Side-chain preferences of a minibinder against a Campylobacter dehydrogenase

The target is a lactate/malate family dehydrogenase, or possibly one domain of it, from an uncultured Campylobacter species. The site consists of a β-strand, its adjoining loops and nearby helices. The 84-residue binder meets it mainly through a strand and its second helix. All structures and effects described here come from computation, and none has been measured.

Target sequence: GDIAEAGIVVITAGHARKAGQSREELFGSNAAIVAQCARDAAKYAPSSIIVVVTNPLDMMVYAALQASGFAKERVIGMAGELDGARLKFELARASGKEISSMRSAIVGPHSEEMIAFKNELGFEISDEIFERAVQNTKRAGAQIGELLGTSAYLAPAAGIVKIIKYILFDTCGTLACCVVDRSGVPLGRFVSVGKMGAIERNFAYSGEFYAQLERMRERIAELKF

Starting binder sequence: MSLEEEIKEALKKFRKLSKSSGPSILVRNGKKSVIIVFKVDAEFSEELLDFLEILFILLLQMKESDDGDSTDDLELFLPDDDDD

Here is the predicted structure of the unmutated complex.
Amino acid sequence: GDIAEAGIVVITAGHARKAGQSREELFGSNAAIVAQCARDAAKYAPSSIIVVVTNPLDMMVYAALQASGFAKERVIGMAGELDGARLKFELARASGKEISSMRSAIVGPHSEEMIAFKNELGFEISDEIFERAVQNTKRAGAQIGELLGTSAYLAPAAGIVKIIKYILFDTCGTLACCVVDRSGVPLGRFVSVGKMGAIERNFAYSGEFYAQLERMRERIAELKF
Amino acid sequence: MSLEEEIKEALKKFRKLSKSSGPSILVRNGKKSVIIVFKVDAEFSEELLDFLEILFILLLQMKESDDGDSTDDLELFLPDDDDD
């Protein structure tokens, strides 16, 4: 059939780490899978936007970009929206208040080294509650699958659908997504997301953010061998 | 019911909710790829978006099953499918 004009391709393929499997073995296996998915996207849907979910996310976004040959704006990793949903839950719990809405506020690596910006939340909260919620969010990511079972997939699924909605409706609102920047480094950033993909927004990141950028640059350089 | 059968049921519901110019979905179930494709200019309903969330829950769960004998490709819903 004629699917050459598909607009959004979501890559969820890959494996969770198995007992006894090295990080390098998991990375290599998932990178090969994601790269093939991205090549298929380029072949069957050359005008699409790729949304990557596969972990390790930042590296898989890089693999998808390289394999697809797409413009960097058209390869997006779902990261900060998941971490943001977890943070929203922890903020409500720590404050004892219902939180109806929250802007995207978590960027950097999709790991325990995530970086949260209190001023991006869109509401006032004490530094003490914010810091506690962020620490709990980092810890929850390590244990969420065991504690929640099937409901562990609700936040990732919601994150994927949110990105899809922004693309489909050309919202052009700010989300936190993993993108490859102009220097070739994948990292979570604030982006404007619409039908043309993810466009980096100007933002005054922290020294911690730039330290993480340099760590990722080194990691990417090691993988080219 | 098996997770693979649940995914097939979700895809049937997705196809039923799609209109003649609705989104196309490509699910390649296997160790090598799971790809979901949408046409950007297709009409989306809130019902369809709600079912997408369920589908992604199932797909994410399937990805975590061990080897999961996932050699069968899941059904493609393509834009030029004459089920319209």
């Amino acid at each position: 059939g004629d699917i050459a004009e598909a607009g959004i391709v979501v890559i969820t393929a890959g494996h969770a780490r198995k007992a006894g499997q090295s990080r390098e073995e998991l990375f290599g296996s998932n990178a090969a899978i994601v790269a093939q998915c991205a090549r298929d996207a380029a072949k069957y849907a050359p005008s699409s936007i790729i949304v990557v979910v596969t972990n390790p996310l930042d590296m898989m976004v890089y693999a998808a970009l390289q394999a697809s040959g797409f413009a960097k704006e058209r390869v997006i990793g779902m990261a900060g929206e998941l971490d943001g949903a977890r943070l929203k839950f922890e903020l409500a719990r720590a404050s004892g208040k219902e939180i109806s809405s929250m802007r995207s506020a978590i960027v950097g690596p999709h790991s325990e080294e995530m970086i949260a910006f209190k001023n991006e939340l869109g509401f006032e909260i004490s530094d003490e509650i914010f810091e506690r919620a962020v620490q709990n969010t980092k810890r929850a990511g390590a244990q969420i699958g065991e504690l929640l079972g099937t409901s562990a997939y609700l936040a990732p699924a919601a994150g994927i659908v949110k990105i899809i909605k922004y693309i489909l409706f050309d919202t052009c609102g700010t989300l936190a997504c993993c993108v490859v920047d102009r220097s070739g480094v994948p990292l979570g950033r604030f982006v404007s997301v619409g039908k043309m993909g993810a466009i980096e927004r100007n933002f005054a990141y922290s020294g911690e953010f730039y330290a993480q950028l340099e760590r990722m640059r080194e990691r990417i350089a090691e993988l080219k061998f | 019911m098996s997770l693979e059968e649940e995914i097939k049921e979700a895809l049937k519901k997705f196809r039923k909710l799609s209109k003649s110019s609705g989104p196309s979905i490509l699910v390649r179930n296997g160790k090598k790829s799971v790809i979901i494709v949408f046409k950007v200019d297709a009409e989306f309903s809130e019902e369809l978006l709600d079912f997408l969330e369920i589908l992604f829950i199932l797909l994410l769960q399937m990805k975590e099953s061990d080897d999961g004998d996932s050699t069968d490709d899941l059904e493609l819903f393509l834009p030029d499918d004459d089920d319209d």

Each round modifies the best design so far. Substituted residues always belong to the binder, and the residues they contact belong to the target.

Round 1 tests Lys63Arg in the second helix, where the lysine rests against Thr12 and Ala13 and hydrogen bonds to the Thr12 backbone. Predicted affinity is essentially unchanged. Arginine keeps the hydrogen bond and lies against Gly14, suggesting that either basic side chain can serve this loop. The pose shifts, and binder Glu46 loses its salt bridge to Lys165. The starting design is retained.

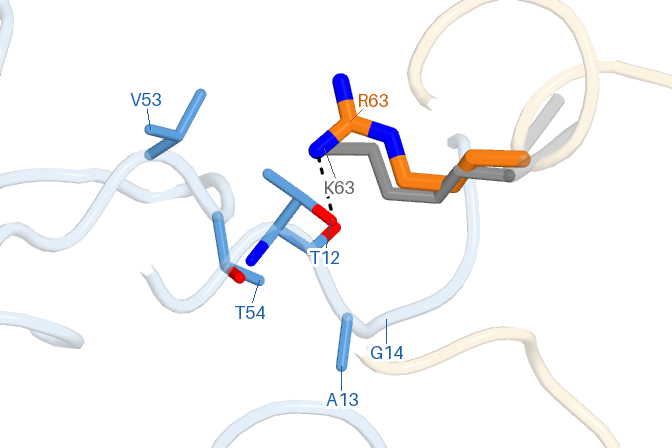
Lys63Arg near target Thr12, Ala13 and Gly14, with the old side chain in gray, the new one in orange and target residues in blue. Dashes in these pictures mark polar contacts in a single prediction; the text goes by what most predictions agree on, which may be fewer bonds.

Round 2 reverses a charge with Lys31Glu, at a loop residue that contacts His15. Predicted binding stays about the same. The glutamate only grazes Gly14 and Ile33, so the original contact probably contributes little. The substitution is not kept.

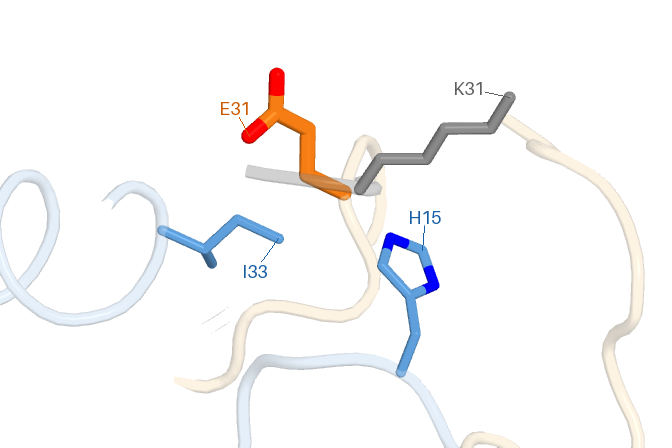
Lys31Glu with target His15 and Ile33.

Round 3 combines Val40Asp and Leu49Phe. The loop valine touches Gly7, and the helical leucine lies against Lys165 and Phe169. Predicted affinity increases greatly, and both are carried forward. The aspartate contacts Ile3, while the phenylalanine adds Val161 and Leu168 to the leucine's partners, plausibly covering this largely nonpolar patch more fully. The strand pairing also rearranges: binder Ile36 and Phe38 give up backbone hydrogen bonds to Val10 and Ile8, and binder Lys32 forms new ones to Thr12 and Ala13. The gain cannot be assigned to either substitution alone.

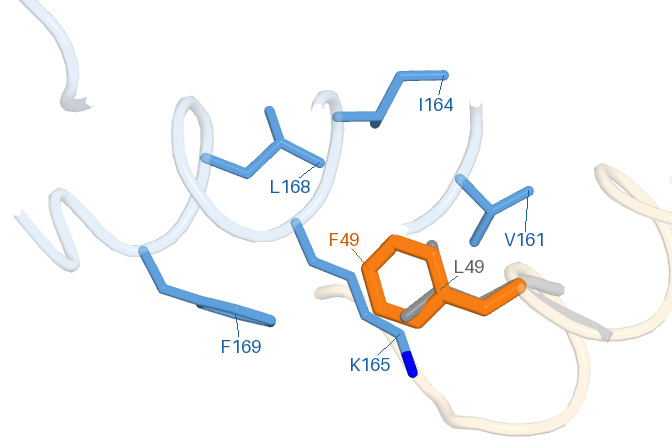
Leu49Phe with target Val161, Ile164, Lys165, Leu168 and Phe169.

Round 4 introduces Phe56Leu, replacing a helical residue nestled among Val10, Ala157, Ile160 and Ile164. This is predicted to weaken binding greatly. Leucine reaches only Ala157 and Ile160, the pose shifts, and binder Lys32 and Phe38 lose backbone hydrogen bonds to Thr12 and Ala6. The larger ring seems necessary to span the gap between the target's strand and helix.

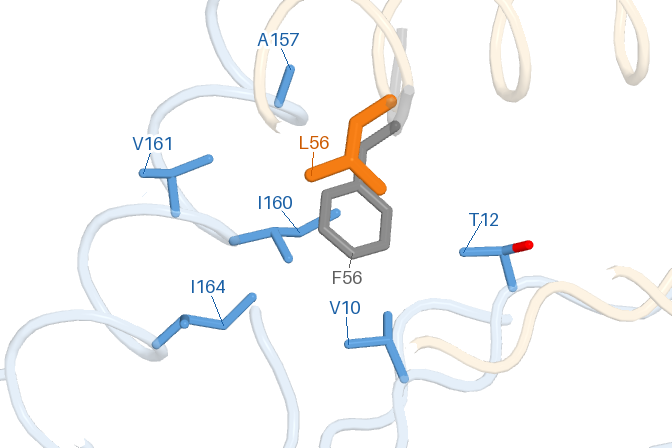
Phe56Leu with target Val10, Ala157, Ile160 and Ile164.

Round 5 brings together Phe44Trp, Lys63Gln and Glu64Ile. The loop phenylalanine contacts Leu168, the lysine now only brushes the region around Thr12, and the glutamate rests on Tyr153. Predicted affinity increases, and all three substitutions are kept. Tryptophan stays on Leu168, isoleucine stays on Tyr153, and glutamine remains in light contact with the loop. A larger ring and an uncharged branched side chain may suit these hydrophobic partners better, although the individual effects are not separated.

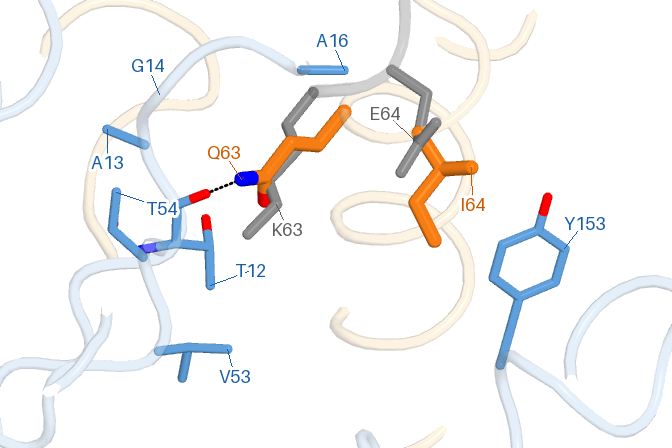
Lys63Gln and Glu64Ile near target Thr12, Ala13, Gly14 and Tyr153.

Round 6 makes the strand substitution Phe38Leu. The phenylalanine contacts Ala6, Gly7, Ile8 and Leu168, and its backbone hydrogen bonds to Ala6. Predicted affinity decreases. Leucine retains only the Ile8 contact, and binder Arg28 loses its salt bridge to Asp40. The ring probably secures this end of the strand by also reaching the target helix.

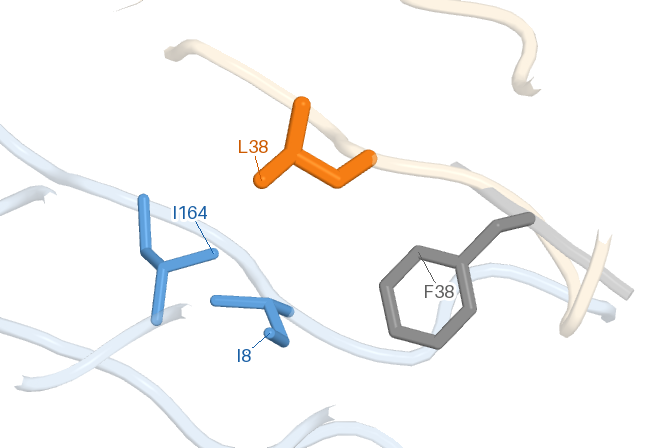
Phe38Leu with target Ile8 and Ile164, the old binder overlaid on the new pose.

Round 7 examines Arg28Thr in the first strand, where arginine forms the salt bridge with target Asp40 and leans on Tyr44. A large decrease in predicted affinity follows. In a shifted pose, threonine touches Cys37 and makes backbone hydrogen bonds to Val10 and Thr12, while binder Lys32 loses its backbone pairing and Asn29 its hydrogen bond to Asp40. The long, charged side chain likely helps hold the strands in register.

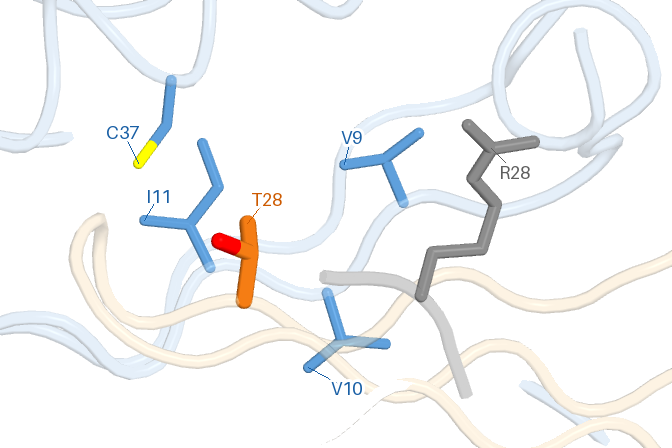
Arg28Thr with target Val9, Val10, Ile11 and Cys37, the old binder overlaid on the new pose.

Round 8 pairs Phe49Tyr, on the patch of Val161, Lys165, Leu168 and Phe169, with Asp72Glu, at a position with no stable target contact. The pair is predicted to weaken binding. Tyrosine keeps the same partners and the glutamate makes no lasting contact, so the contacts do not explain the result. A hydroxyl may be unwelcome on this patch, but its effect is not isolated.

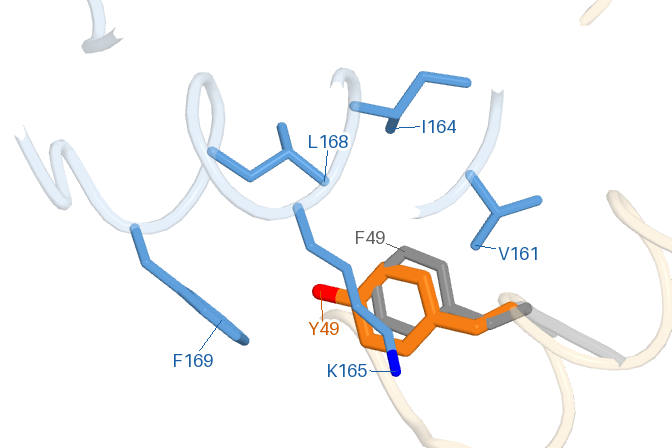
Phe49Tyr with target Val161, Ile164, Lys165, Leu168 and Phe169.

Round 9 replaces the same ring, on the same patch, with Phe49Met. Predicted affinity decreases. The pose shifts, and methionine touches Lys165 and Leu168 but misses Val161 and Phe169. Alongside the leucine and tyrosine variants, this suggests a preference for a broad, wholly nonpolar ring.

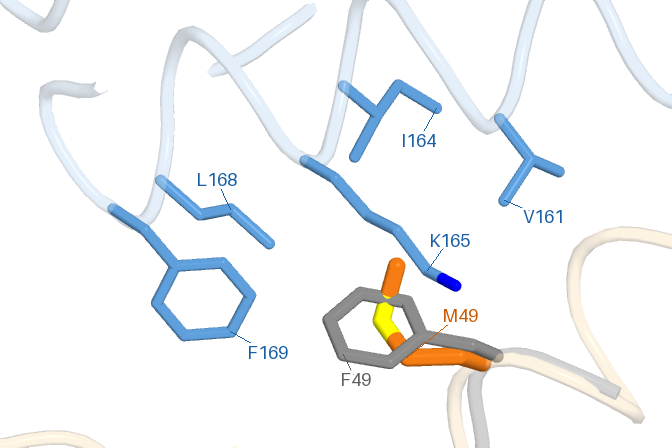
Phe49Met with target Val161, Ile164, Lys165, Leu168 and Phe169.

Round 10 combines Ser33Asp, Phe38Leu and Gln61Glu. The serine sits against Ile11 and Cys37, the phenylalanine links the target strand to Leu168, and the glutamine lies on Tyr153. Predicted affinity falls sharply. The pose shifts, aspartate merely skims Ala13, leucine has no stable contact, and glutamate stays on Tyr153. Placing a charge beside nonpolar Ile11 may compound the cost already seen for Phe38Leu.

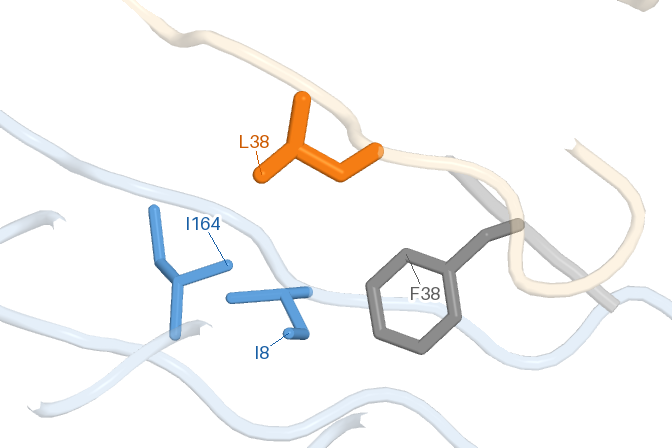
Phe38Leu in round 10 with target Ile8 and Ile164, the old binder overlaid on the new pose.

Round 11 tests Arg28Tyr and Ser33Val, changing the residue that contacts Asp40 and Tyr44 and the one that contacts Ile11 and Cys37. Together they are predicted to weaken binding greatly. In the shifted pose, tyrosine touches Asp40 but cannot form a salt bridge, valine keeps only Cys37, and binder Asn29 loses its hydrogen bond. This fits a need for arginine at position 28, though valine may share the cost.

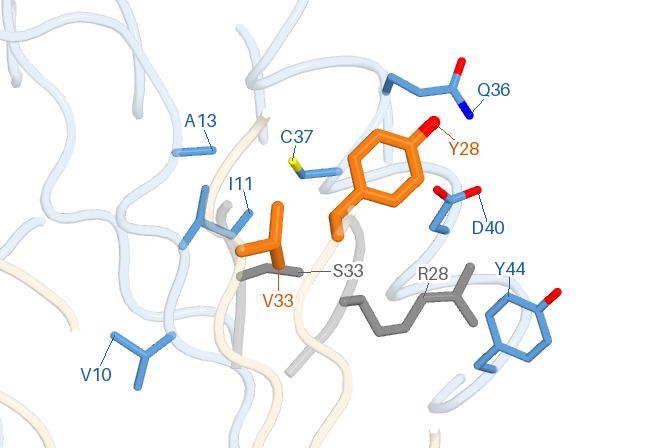
Ser33Val and Arg28Tyr with target Ile11, Cys37, Asp40 and Tyr44.

Round 12 reverses a charge in the second helix with Glu53Lys, where the glutamate lies over Ala157 and Ala158. This is predicted to strengthen binding, and the lysine is carried forward. It contacts only Ala157 and forms no salt bridge with the target, so the contacts leave the gain unexplained. Its longer aliphatic portion may suit this nonpolar surface better than a nearby carboxylate does.

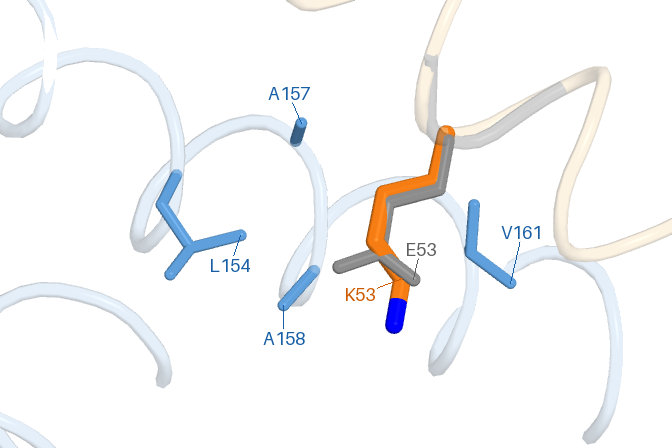
Glu53Lys with target Leu154, Ala157, Ala158 and Val161.

Round 13 joins Gln61Glu, at a residue on Tyr153, with Leu74Asn, at one with no persistent target contact. Predicted affinity decreases greatly. Glutamate remains on Tyr153 and asparagine makes no stable contact, but the pose moves and binder Arg28 and Asn29 lose their Tyr44 contact and Asp40 hydrogen bond, respectively. Either the added charge or a disturbance within the binder could be responsible.

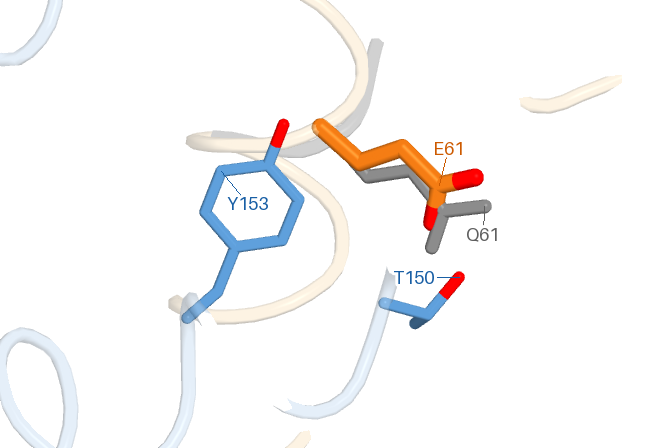
Gln61Glu with target Thr150 and Tyr153.

Round 14 introduces Lys32Val. This strand lysine pairs through its backbone with Thr12 and Ala13 and lies against Ala13 and Ile33. The result is a large drop in predicted affinity. Valine preserves the backbone pairing but loses the packing, and binder Asn29 leaves Cys37 and Asp40. Although valine generally favors strands, it appears too short to replace lysine here.

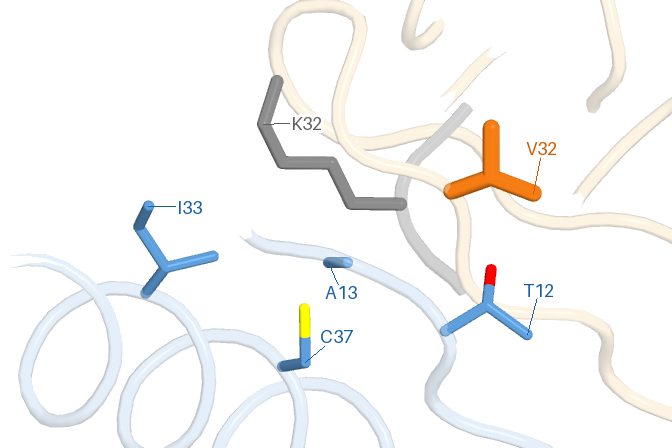
Lys32Val with target Thr12, Ala13, Ile33 and Cys37.

Round 15 combines Val34Ala, at a strand residue whose backbone hydrogen bonds to Val10, with Asp82Leu, in a tail without stable target contact. Predicted binding is much weaker. Alanine keeps the hydrogen bond and leucine only grazes Asp2, yet the pose shifts and binder Ile64 moves from Tyr153 to His15. Valine may stabilize the binder's strand better than alanine, although the tail substitution could also matter.

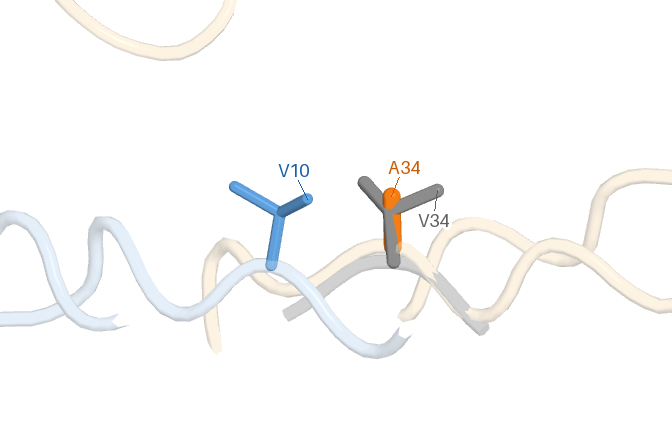
Val34Ala with target Val10.

Round 16 applies Val34Ala and Phe38Leu, at the strand positions paired with Val10 and Ala6. Predicted affinity decreases steeply. Alanine loses its hydrogen bond, and leucine pairs with Ile8 and contacts Ile8 and Ile164. Binder Ile36 pairs with Val10 again, as in the starting design. Shrinking both side chains apparently lets the strand slip toward its earlier register.

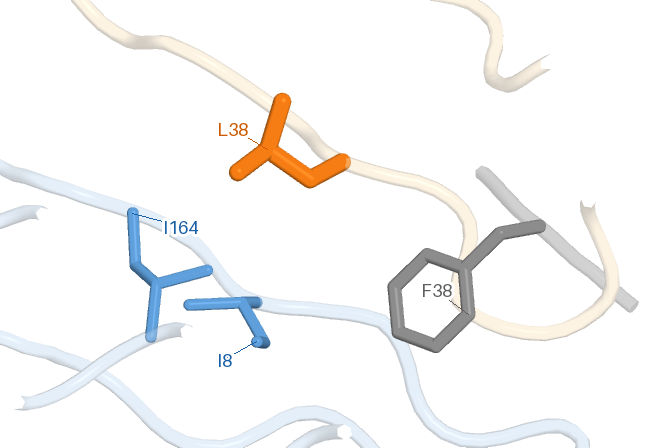
Phe38Leu in round 16 with target Ile8 and Ile164, the old binder overlaid on the new pose.

Round 17 tests Met1Pro, Val34Ala and Gln61Glu. The methionine has no stable target contact, the valine pairs with Val10, and the glutamine rests on Tyr153. The combination is predicted to weaken binding greatly. Proline makes no lasting contact, and glutamate stays on Tyr153 and gains a hydrogen bond to Thr150, but the pose shifts and alanine loses its Val10 pairing. The new bond seemingly cannot offset the loosened strand.

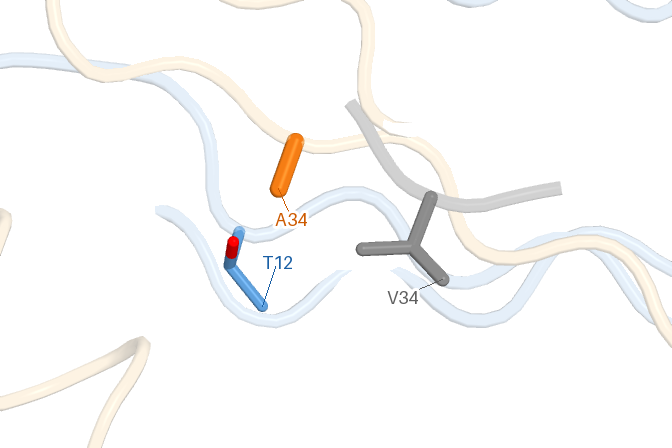
Val34Ala with target Thr12, the old binder overlaid on the new pose.

The best design overall is that of round 12, carrying Val40Asp, Phe44Trp, Leu49Phe, Glu53Lys, Lys63Gln and Glu64Ile. Its interface is modelled with confidence, and its predicted affinity is far higher than at the start.

Final binder sequence: MSLEEEIKEALKKFRKLSKSSGPSILVRNGKKSVIIVFKDDAEWSEELFDFLKILFILLLQMQISDDGDSTDDLELFLPDDDDD

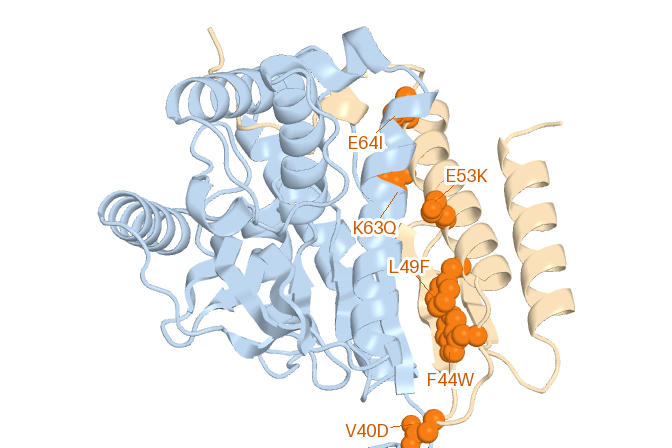
The final complex, with the target in pale blue, the binder in pale orange and side chains that differ from the start as orange spheres.

The predictions favor a binder that pairs a strand with the target from Ala6 to Ala13 and covers the adjacent hydrophobic surface with aromatic rings. Phenylalanine is preferred at binder position 56, between Val10 and Ile164, at 49, over Val161, Leu168 and Phe169, and at 38, between Ile8 and Leu168. At the other end of the strand, the models favor arginine at 28 for target Asp40, supported by binder Asn29, and a long side chain such as lysine at 32 to reach Ile33. Lysine is preferred to glutamate at 53. Binder Asp40, Trp44, Gln63 and Ile64 are supported only in combination.

The changes to avoid are aliphatic replacements for the three phenylalanines, loss of the arginine and shortening at position 32. Alanine at 34, glutamate at 61, aspartate or valine at 33 and tyrosine at 49 appear only in designs with weaker predicted binding, though none is tested alone.